Mutating a minibinder against shikimate kinase

The target is shikimate kinase from Eubacteriales: MKNIYLCGFMGCGKSTVGRLTAKQMSMKFLDLDEYIEKKHGCTIPEIFEQRGEQAFRALETETLRELAATSGYIIATGGGTMVSPLNAEIARQNGSIVFLDLPFDTCYERIAGDSNRPVVQSNSRAGLLEIFNYRVPLYRAHATYSVDASHSPKSISEQIKLLFG

The starting minibinder is: MSKKEKLKEEAIELAKELQKYGEDAMDFVYAIAFNILKEAKGQEAVDIMLEKYKELGYFSLEEFRDILDMLEEEDLEKIKKALKELLEKL

Predicted structure:
């Protein structure tokens, strides 16, 4: 089974859907940022401090190239990963990109209601919308499939399974 | 070092601390910066910054510094205050 990469704005459920989909499809789950940290033995902030932010972005692209030679993974990507045309091209060489499509107001409500991320304030809403409006058209253009992420994680996972099934 | 330069460096240091909380935290850093940039310089300034970085597909501390370079002391104080509040809630 070729790799499946999940992209989408914060609050869209990449990790939750990714883990459930991997279980339902007998695939392995991988969080890209965690994988980079484990592979290099340090956190992303430590990579930035030691080697600079451009070095991290190069490692991100390099890691996607390595994963393109593998199979059987559901990969949750960061918010900026699949905005990059280069990263998207690499992922599509031997896999498919699934965009978890969720309207801004729903993403914002989920972020604002998350007790583990009580960082959303009214002074950031307009700026988050700017980032959303910048990123979502790119996610959609780069994706192989778009899935309505307003449903339950189980329903979303079943839709993804049918797409590849 | 001028007060303006000191404020920019303080905002950069706060953004560096926020990076420890992941890419989502950096999205909030940029959301705050864009909100204040829009209030100070209008939507056109935000659009210019987005266009400048659109082929890269991500936002970094270098791009954050470019936004800070467009702002005056008053708005840099606002960004610093908002970033401190964000960090305190994490």
């Amino acid at each position: 089974m070729k790799n499946i990469y999940l992209c989408g704005f914060m609050g869209c459920g990449k990790s939750t859907v990714g883990r459930l989909t991997a279980k339902q499809m007998s695939m392995k789950f991988l969080d890209l940022d965690e994988y980079i940290e484990k592979k290099h033995g340090c956190t992303i902030p430590e990579i930035f401090e030691q080697r600079g932010e451009q070095a991290f972005r190069a490692l991100e692209t390099e890691t996607l190239r390595e994963l393109a030679a593998t199979s059987g993974y559901i990969i949750a990507t960061g918010g900026g990963t699949m905005v990059s045309p280069l990263n998207a091209e690499i992922a599509r060489q031997n896999g498919s990109i699934v965009f978890l499509d969720l309207p801004f107001d729903t993403c914002y409500e989920r972020i604002a209601g998350d007790s583990n991320r009580p960082v959303v304030q009214s002074n950031s809403r307009a700026g988050l919308l700017e980032i959303f409006n910048y990123r979502v058209p790119l996610y959609r253009a780069h994706a192989t499939y778009s899935v309505d992420a307003s449903h339950s994680p189980k329903s979303i996972s079943e839709q993804i399974k049918l797409l590849f099934g | 070092m001028s007060k303006k330069e000191k404020l920019k460096e303080e905002a950069i240091e706060l953004a560096k601390e926020l990076q420890k909380y992941g890419e989502d935290a950096m999205d909030f850093v940029y959301a705050i910066a864009f909100n204040i940039l829009k209030e100070a310089k209008g939507q056109e300034a935000v659009d210019i910054m987005l266009e400048k970085y659109k082929e890269l597909g991500y936002f970094s501390l270098e791009e954050f510094r470019d936004i800070l370079d467009m702002l005056e002391e008053e708005d840099l104080e606002k960004i610093k205050k908002a970033l401190k509040e964000l960090l305190e809630k994490l």

All structures and binding effects described here are computed, and none has been measured.

Problem: In round 1, the binder's loop residue Tyr58 rests against the target's Arg57. What does Tyr58→Glu do?

Solution: The predicted effect is neutral, so the starting design remains the current lead. Glu58 forms salt bridges with the target's Arg57 and Arg135, but the cost of stripping water from these charges may cancel their benefit.

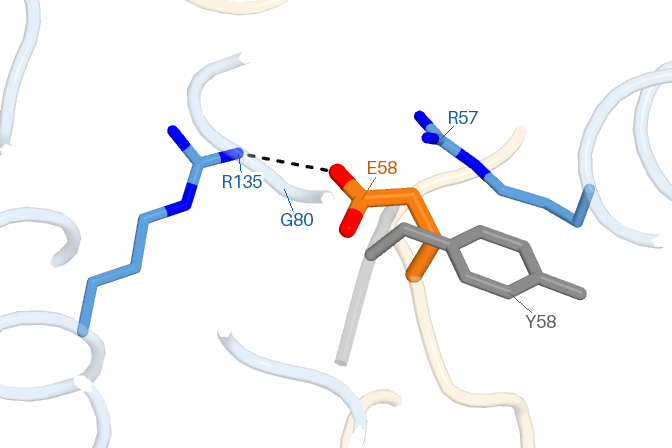
Tyr58→Glu, with the old side chain in gray, the new one in orange, and the target's Arg57, Gly80 and Arg135 in blue. Here and below, any dashes link polar atoms that lie close in one sampled model; only those that persist from model to model count as bonds in the text.

Problem: Phe28, on the binder's second helix, touches the target's Val120 and Leu128. How does Phe28→Glu fare in round 2?

Solution: Predicted binding is about the same, and the mutation is dropped. Glu28 contacts target residues Val119 through Gln121 and hydrogen-bonds to Ser124 and the Gln121 backbone, perhaps compensating for the lost ring.

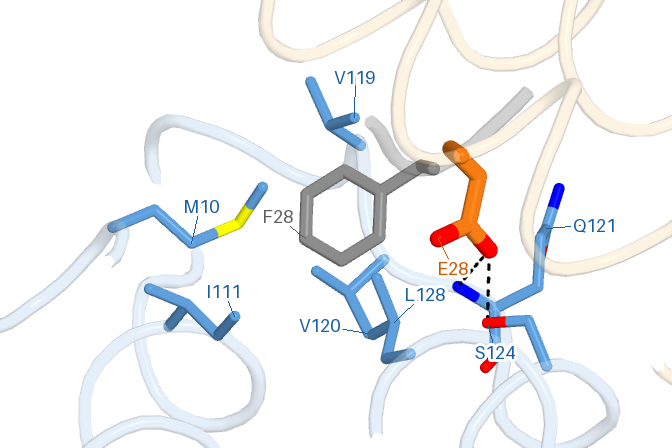
Phe28→Glu beside the target's Val119, Val120, Gln121, Ser124 and Leu128.

Problem: Leu86, on the binder's fifth helix, has no consistent contact with the target. What follows from Leu86→Gln in round 3?

Solution: The variant ties with the current lead in silico and is set aside. Gln86 reaches the target's Pro118 and hydrogen-bonds to its Val119 backbone, apparently for little net gain.

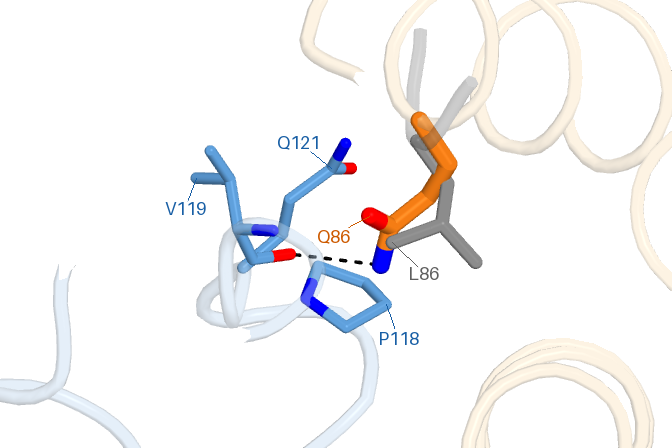
Leu86→Gln near the target's Pro118, Val119 and Gln121.

Problem: Round 4 pairs Phe34→Leu on the second helix with Leu50→Phe on the third. The old residues touch the target's Ile131 and Tyr134, respectively. What does the exchange do?

Solution: It is predicted to improve binding, and both mutations enter the current lead. Leu34 keeps its contact, while Phe50 spans the target's Glu130, Ile131 and Tyr134. The binder's Tyr53 gains a hydrogen bond to target Arg135, and binder Asp47 no longer sits near the like-charged target Glu130. The ring probably covers this target helix better from position 50, though this round cannot separate the mutations.

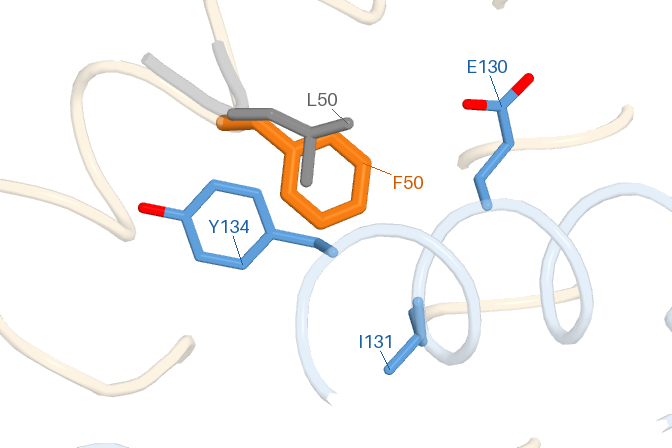
Leu50→Phe with the target's Glu130, Ile131 and Tyr134.

Problem: The binder's Asp24, on the second helix, touches target Met10, and its loop residue Ser60 touches target Glu53. What comes of Asp24→Leu with Ser60→Val in round 5?

Solution: Computed binding hardly moves, and neither is kept. Both new side chains retain the old partners. The binder's Tyr30 gains contact with target Ile131 while its Tyr53 loses target Tyr134 and Arg135, possibly an even trade.

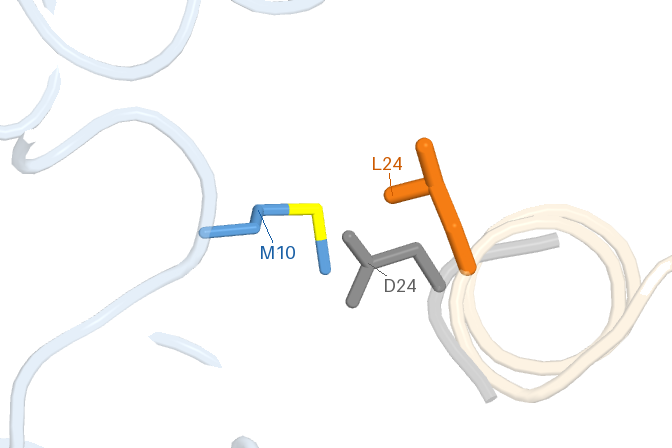
Asp24→Leu next to the target's Met10.

Problem: Lys54, on the binder's third helix, leans on target Tyr134, and binder loop residue Gly57 grazes target Gly80. How do Lys54→Val and Gly57→Thr perform in round 6?

Solution: Their predicted effect is neutral, leaving the current lead unchanged. The Val54 backbone hydrogen-bonds to target Tyr134, while Thr57 meets target Ser84 and bonds backbone to backbone with Gly80. The binder's Tyr53 again loses its contacts, which may offset these gains.

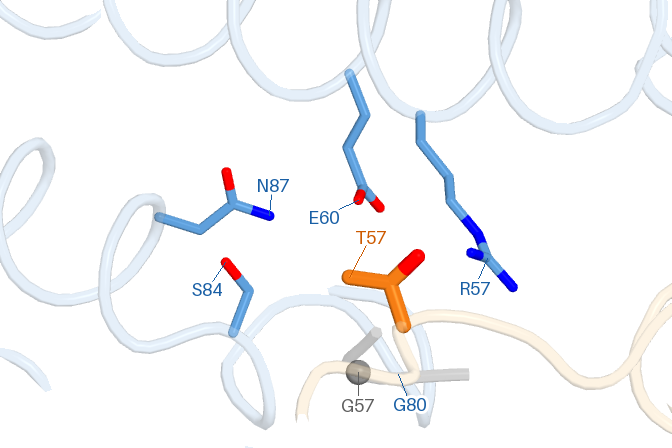
Gly57→Thr near the target's Gly80 and Ser84, with the old binder overlaid on the new pose.

Problem: The binder's Phe28 now touches target Ile111, Ser124 and Leu128, and Gln43 on its third helix hydrogen-bonds to target Glu130. What happens with Phe28→Leu and Gln43→Leu in round 7?

Solution: The pair underperforms severely in silico and is discarded. No reliable bound arrangement emerges, so new contacts cannot be described. Leucine's side chain cannot supply the hydrogen bond of Gln43, but either mutation could be responsible.

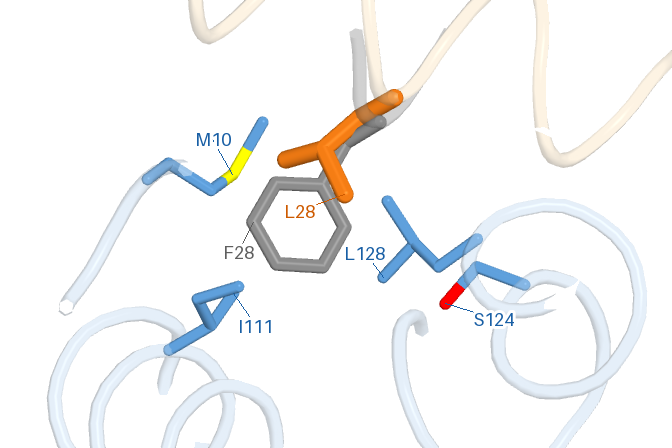
Phe28→Leu with the target's Met10, Ile111, Ser124 and Leu128.

Problem: Round 8 combines Lys20→Glu and Phe50→Val. Lys20, on the binder's first helix, brushes target Pro45, while Phe50 covers target Glu130, Ile131 and Tyr134. What is the result?

Solution: The predicted effect is negative, and both are dropped. Glu20 settles against Pro45, but Val50 reaches only Tyr134. The binder's Glu23 loses a salt bridge to target Arg57, and its Asp47 again approaches target Glu130. Reduced coverage by valine is a plausible cause, though Glu20 may contribute.

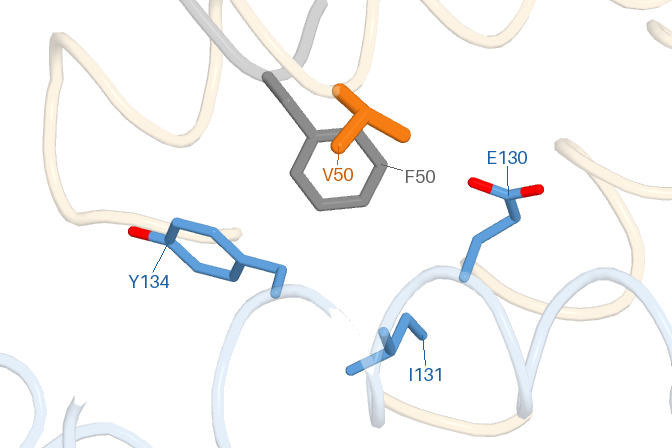
Phe50→Val facing the target's Glu130, Ile131 and Tyr134.

Problem: With binder Phe28 against target Ile111, Ser124 and Leu128, and binder Ser60 against target Glu53, what do Phe28→Pro and Ser60→Arg do in round 9?

Solution: They are predicted to impair binding and are not retained. Pro28 touches only target Val120, while Arg60 stays against Glu53 without a salt bridge. Proline offers less surface and can distort a helix, making it a reasonable but unproven suspect.

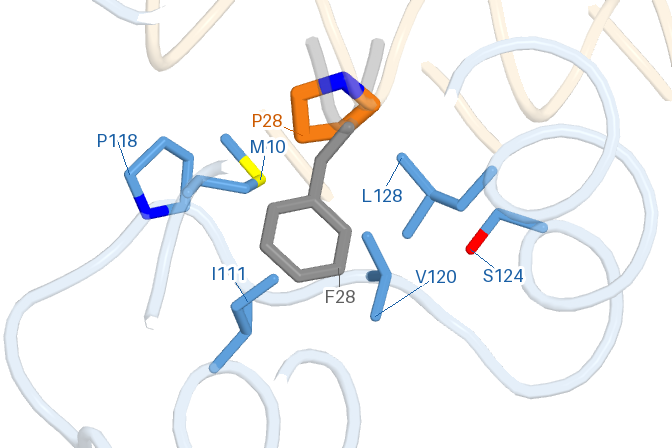
Phe28→Pro among the target's Ile111, Val120, Ser124 and Leu128.

Problem: Lys6 on the binder's first helix has no lasting target contact, and Asn35 on its second touches target Asn123. How do Lys6→Glu and Asn35→Ser fare in round 10?

Solution: This variant outperforms the current lead in silico and replaces it. Glu6 remains without a partner, whereas Ser35 hydrogen-bonds to the target backbone at Asn123 and Gly127. A small hydroxyl side chain seems suited to this close approach, although a charge effect from Glu6 cannot be excluded.

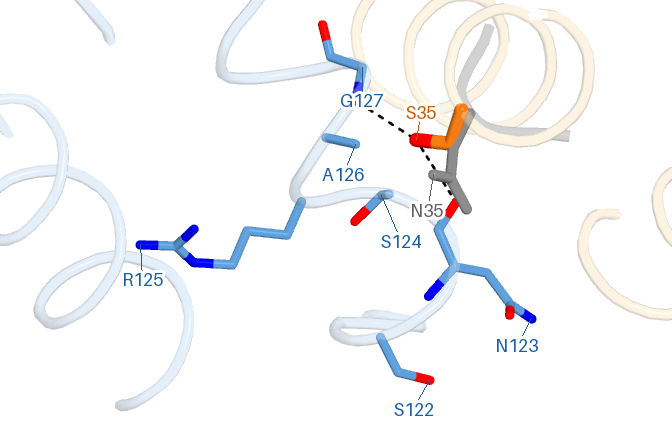
Asn35→Ser alongside target residues Ser122 through Gly127.

Problem: The binder's Phe50 lies across target Glu130, Ile131 and Tyr134. What does Phe50→Leu, restoring the starting residue, do in round 11?

Solution: The predicted effect is strongly negative, so Phe50 stays. Leu50 keeps only Tyr134, and binder Asp47 is back near target Glu130. This lone mutation isolates the value of phenylalanine in the current lead, probably because its broad ring covers surface that leucine and valine both miss.

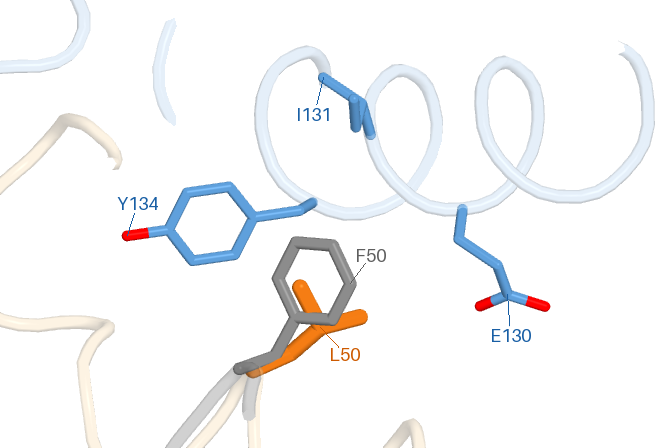
Phe50→Leu opposite the target's Glu130, Ile131 and Tyr134.

Problem: Binder Lys20 now forms a salt bridge with target Glu49, and binder Phe28 touches target Met10, Ile111, Val119 and Leu128. What do Lys20→Tyr and Phe28→Trp bring in round 12?

Solution: Together they underperform in silico, and neither is adopted. Tyr20 loses the salt bridge and only skims target Pro45. Trp28 contacts target Ile111, Ala112, Val120, Ser124 and Leu128, but the binder's Ala31 and Ile32 lose touch with Ser124. The missing charge pair, the bulkier ring or both may be to blame.

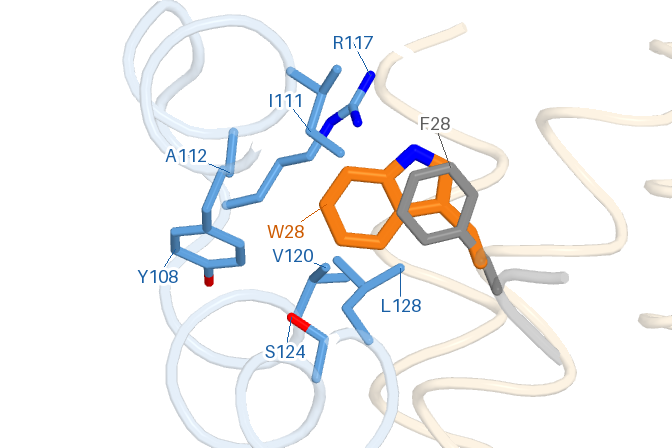
Phe28→Trp amid the target's Ile111, Ala112, Val120, Ser124 and Leu128.

Problem: Lys89, on the binder's fifth helix, rests on target Pro118. What is the effect of Lys89→Ser in round 13?

Solution: The predicted effect is positive, and Ser89 joins the current lead. It lies against target Arg117 and hydrogen-bonds to it, while binder Lys81 gains contact with target Val119. A small, uncharged polar residue is likely a better neighbor for arginine than a positive lysine.

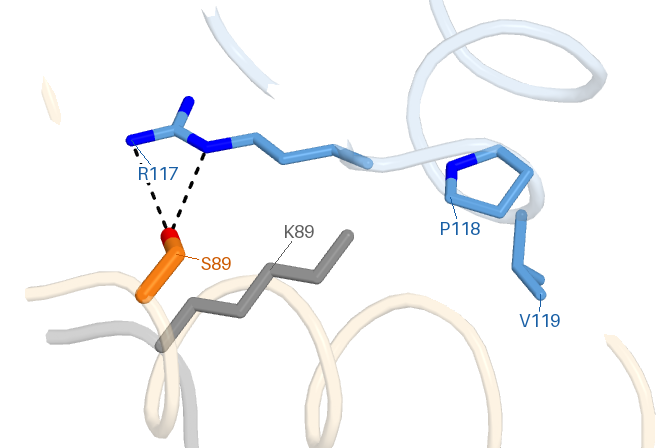
Lys89→Ser by the target's Arg117, Pro118 and Val119.

Problem: Ala31, on the binder's second helix, sits against target Gly127 and Leu128, and binder Lys54 against target Tyr134. How does round 14 go with Ala31→Ser and Lys54→Arg?

Solution: The pair is predicted to impair binding greatly and is rejected. Ser31 adds contact with target Ser124, and the Arg54 backbone hydrogen-bonds to Tyr134, but binder Phe28 loses target Val120 and Ser124. Burying a hydroxyl may be costly, though the contacts do not readily explain so large a drop.

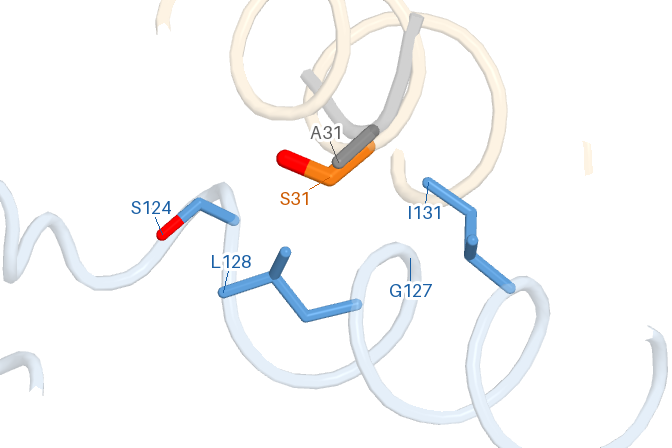
Ala31→Ser with the target's Ser124, Gly127, Leu128 and Ile131.

Problem: Binder Ser35 hydrogen-bonds to the target backbone at Asn123, Ser124 and Gly127, and binder Gln43 to target Glu130. What do Ser35→Asp and Gln43→Glu do in round 15?

Solution: They underperform by a wide margin in silico, and the current lead stands. Those hydrogen bonds vanish, leaving Asp35 in faint contact and Glu43 near the negative Glu130. Carboxylates cannot donate hydrogen bonds, so both mutations plausibly contribute.

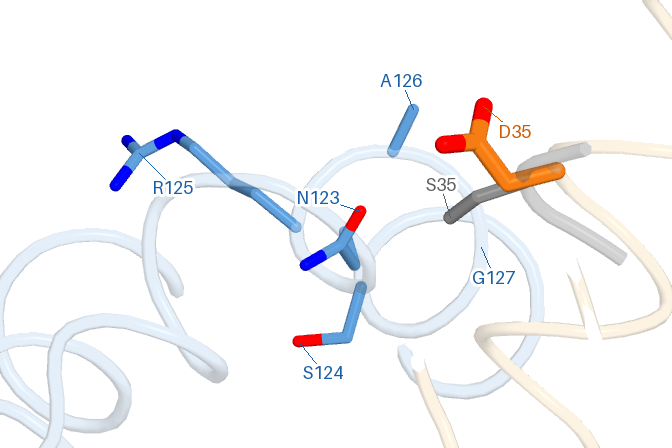
Ser35→Asp beside target residues Asn123 through Gly127.

Problem: On the binder's second helix, Glu23 pairs with target Arg57 and hydrogen-bonds to the Gly80 backbone, while lying near the target's acidic Asp33 and Glu60. Binder Asp27 touches target Met10 and pairs with Arg135. What follows from Glu23→Phe and Asp27→Trp in round 16?

Solution: The predicted effect is sharply negative, and neither is kept. Phe23 meets target Ile44, Phe48 and Phe56, and Trp27 meets target Phe9, Met10, Gly79, Ile131 and Arg135. This added packing apparently cannot repay the loss of the salt bridges, the Gly80 bond and the contacts of binder Tyr53.

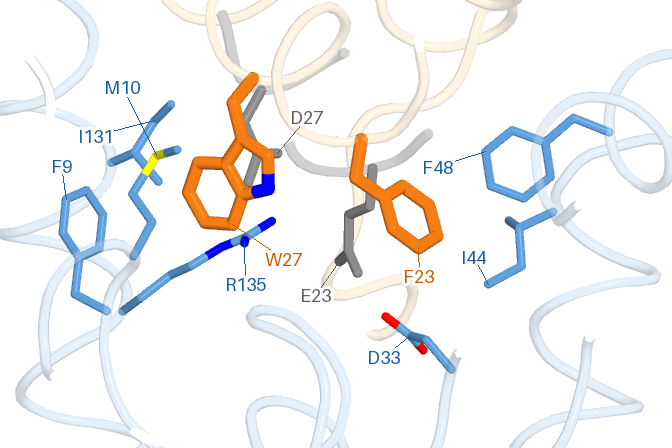
Glu23→Phe and Asp27→Trp with the target's Phe9, Met10, Asp33, Ile44, Phe48, Ile131 and Arg135.

The best design comes from round 13 and far outperforms the start in silico. It carries Lys6→Glu, Phe34→Leu, Asn35→Ser, Leu50→Phe and Lys89→Ser: MSKKEELKEEAIELAKELQKYGEDAMDFVYAIALSILKEAKGQEAVDIMFEKYKELGYFSLEEFRDILDMLEEEDLEKIKKALKELLESL

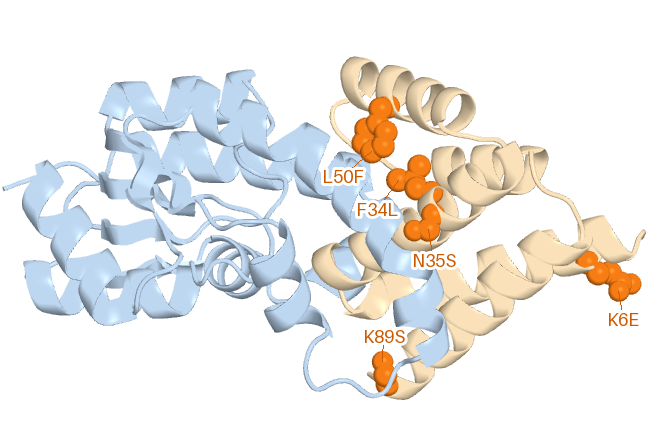
The whole final complex, with the target pale blue, the binder pale orange, and side chains that differ from the start as orange spheres.

The predictions favor a broad aromatic side chain at binder position 50, covering target Glu130, Ile131 and Tyr134, and a small, uncharged polar one at 89 beside target Arg117. Single mutations support both choices. Paired mutations suggest serine at 35 to bond with the target backbone, alanine at 31 against target Gly127 and Leu128, a hydrogen-bond donor at 43 for target Glu130, and acids at 23 and 27 for target Arg57 and Arg135.

Binder position 28 accepts phenylalanine or, in the starting design, glutamate, while leucine, proline and tryptophan appear there only in pairs that underperform. The predictions argue against shrinking residue 50, placing acids near target Glu130, or trading the binder's salt bridges for aromatic bulk. Extra polar contacts at binder positions 58 and 86 bring no computed gain.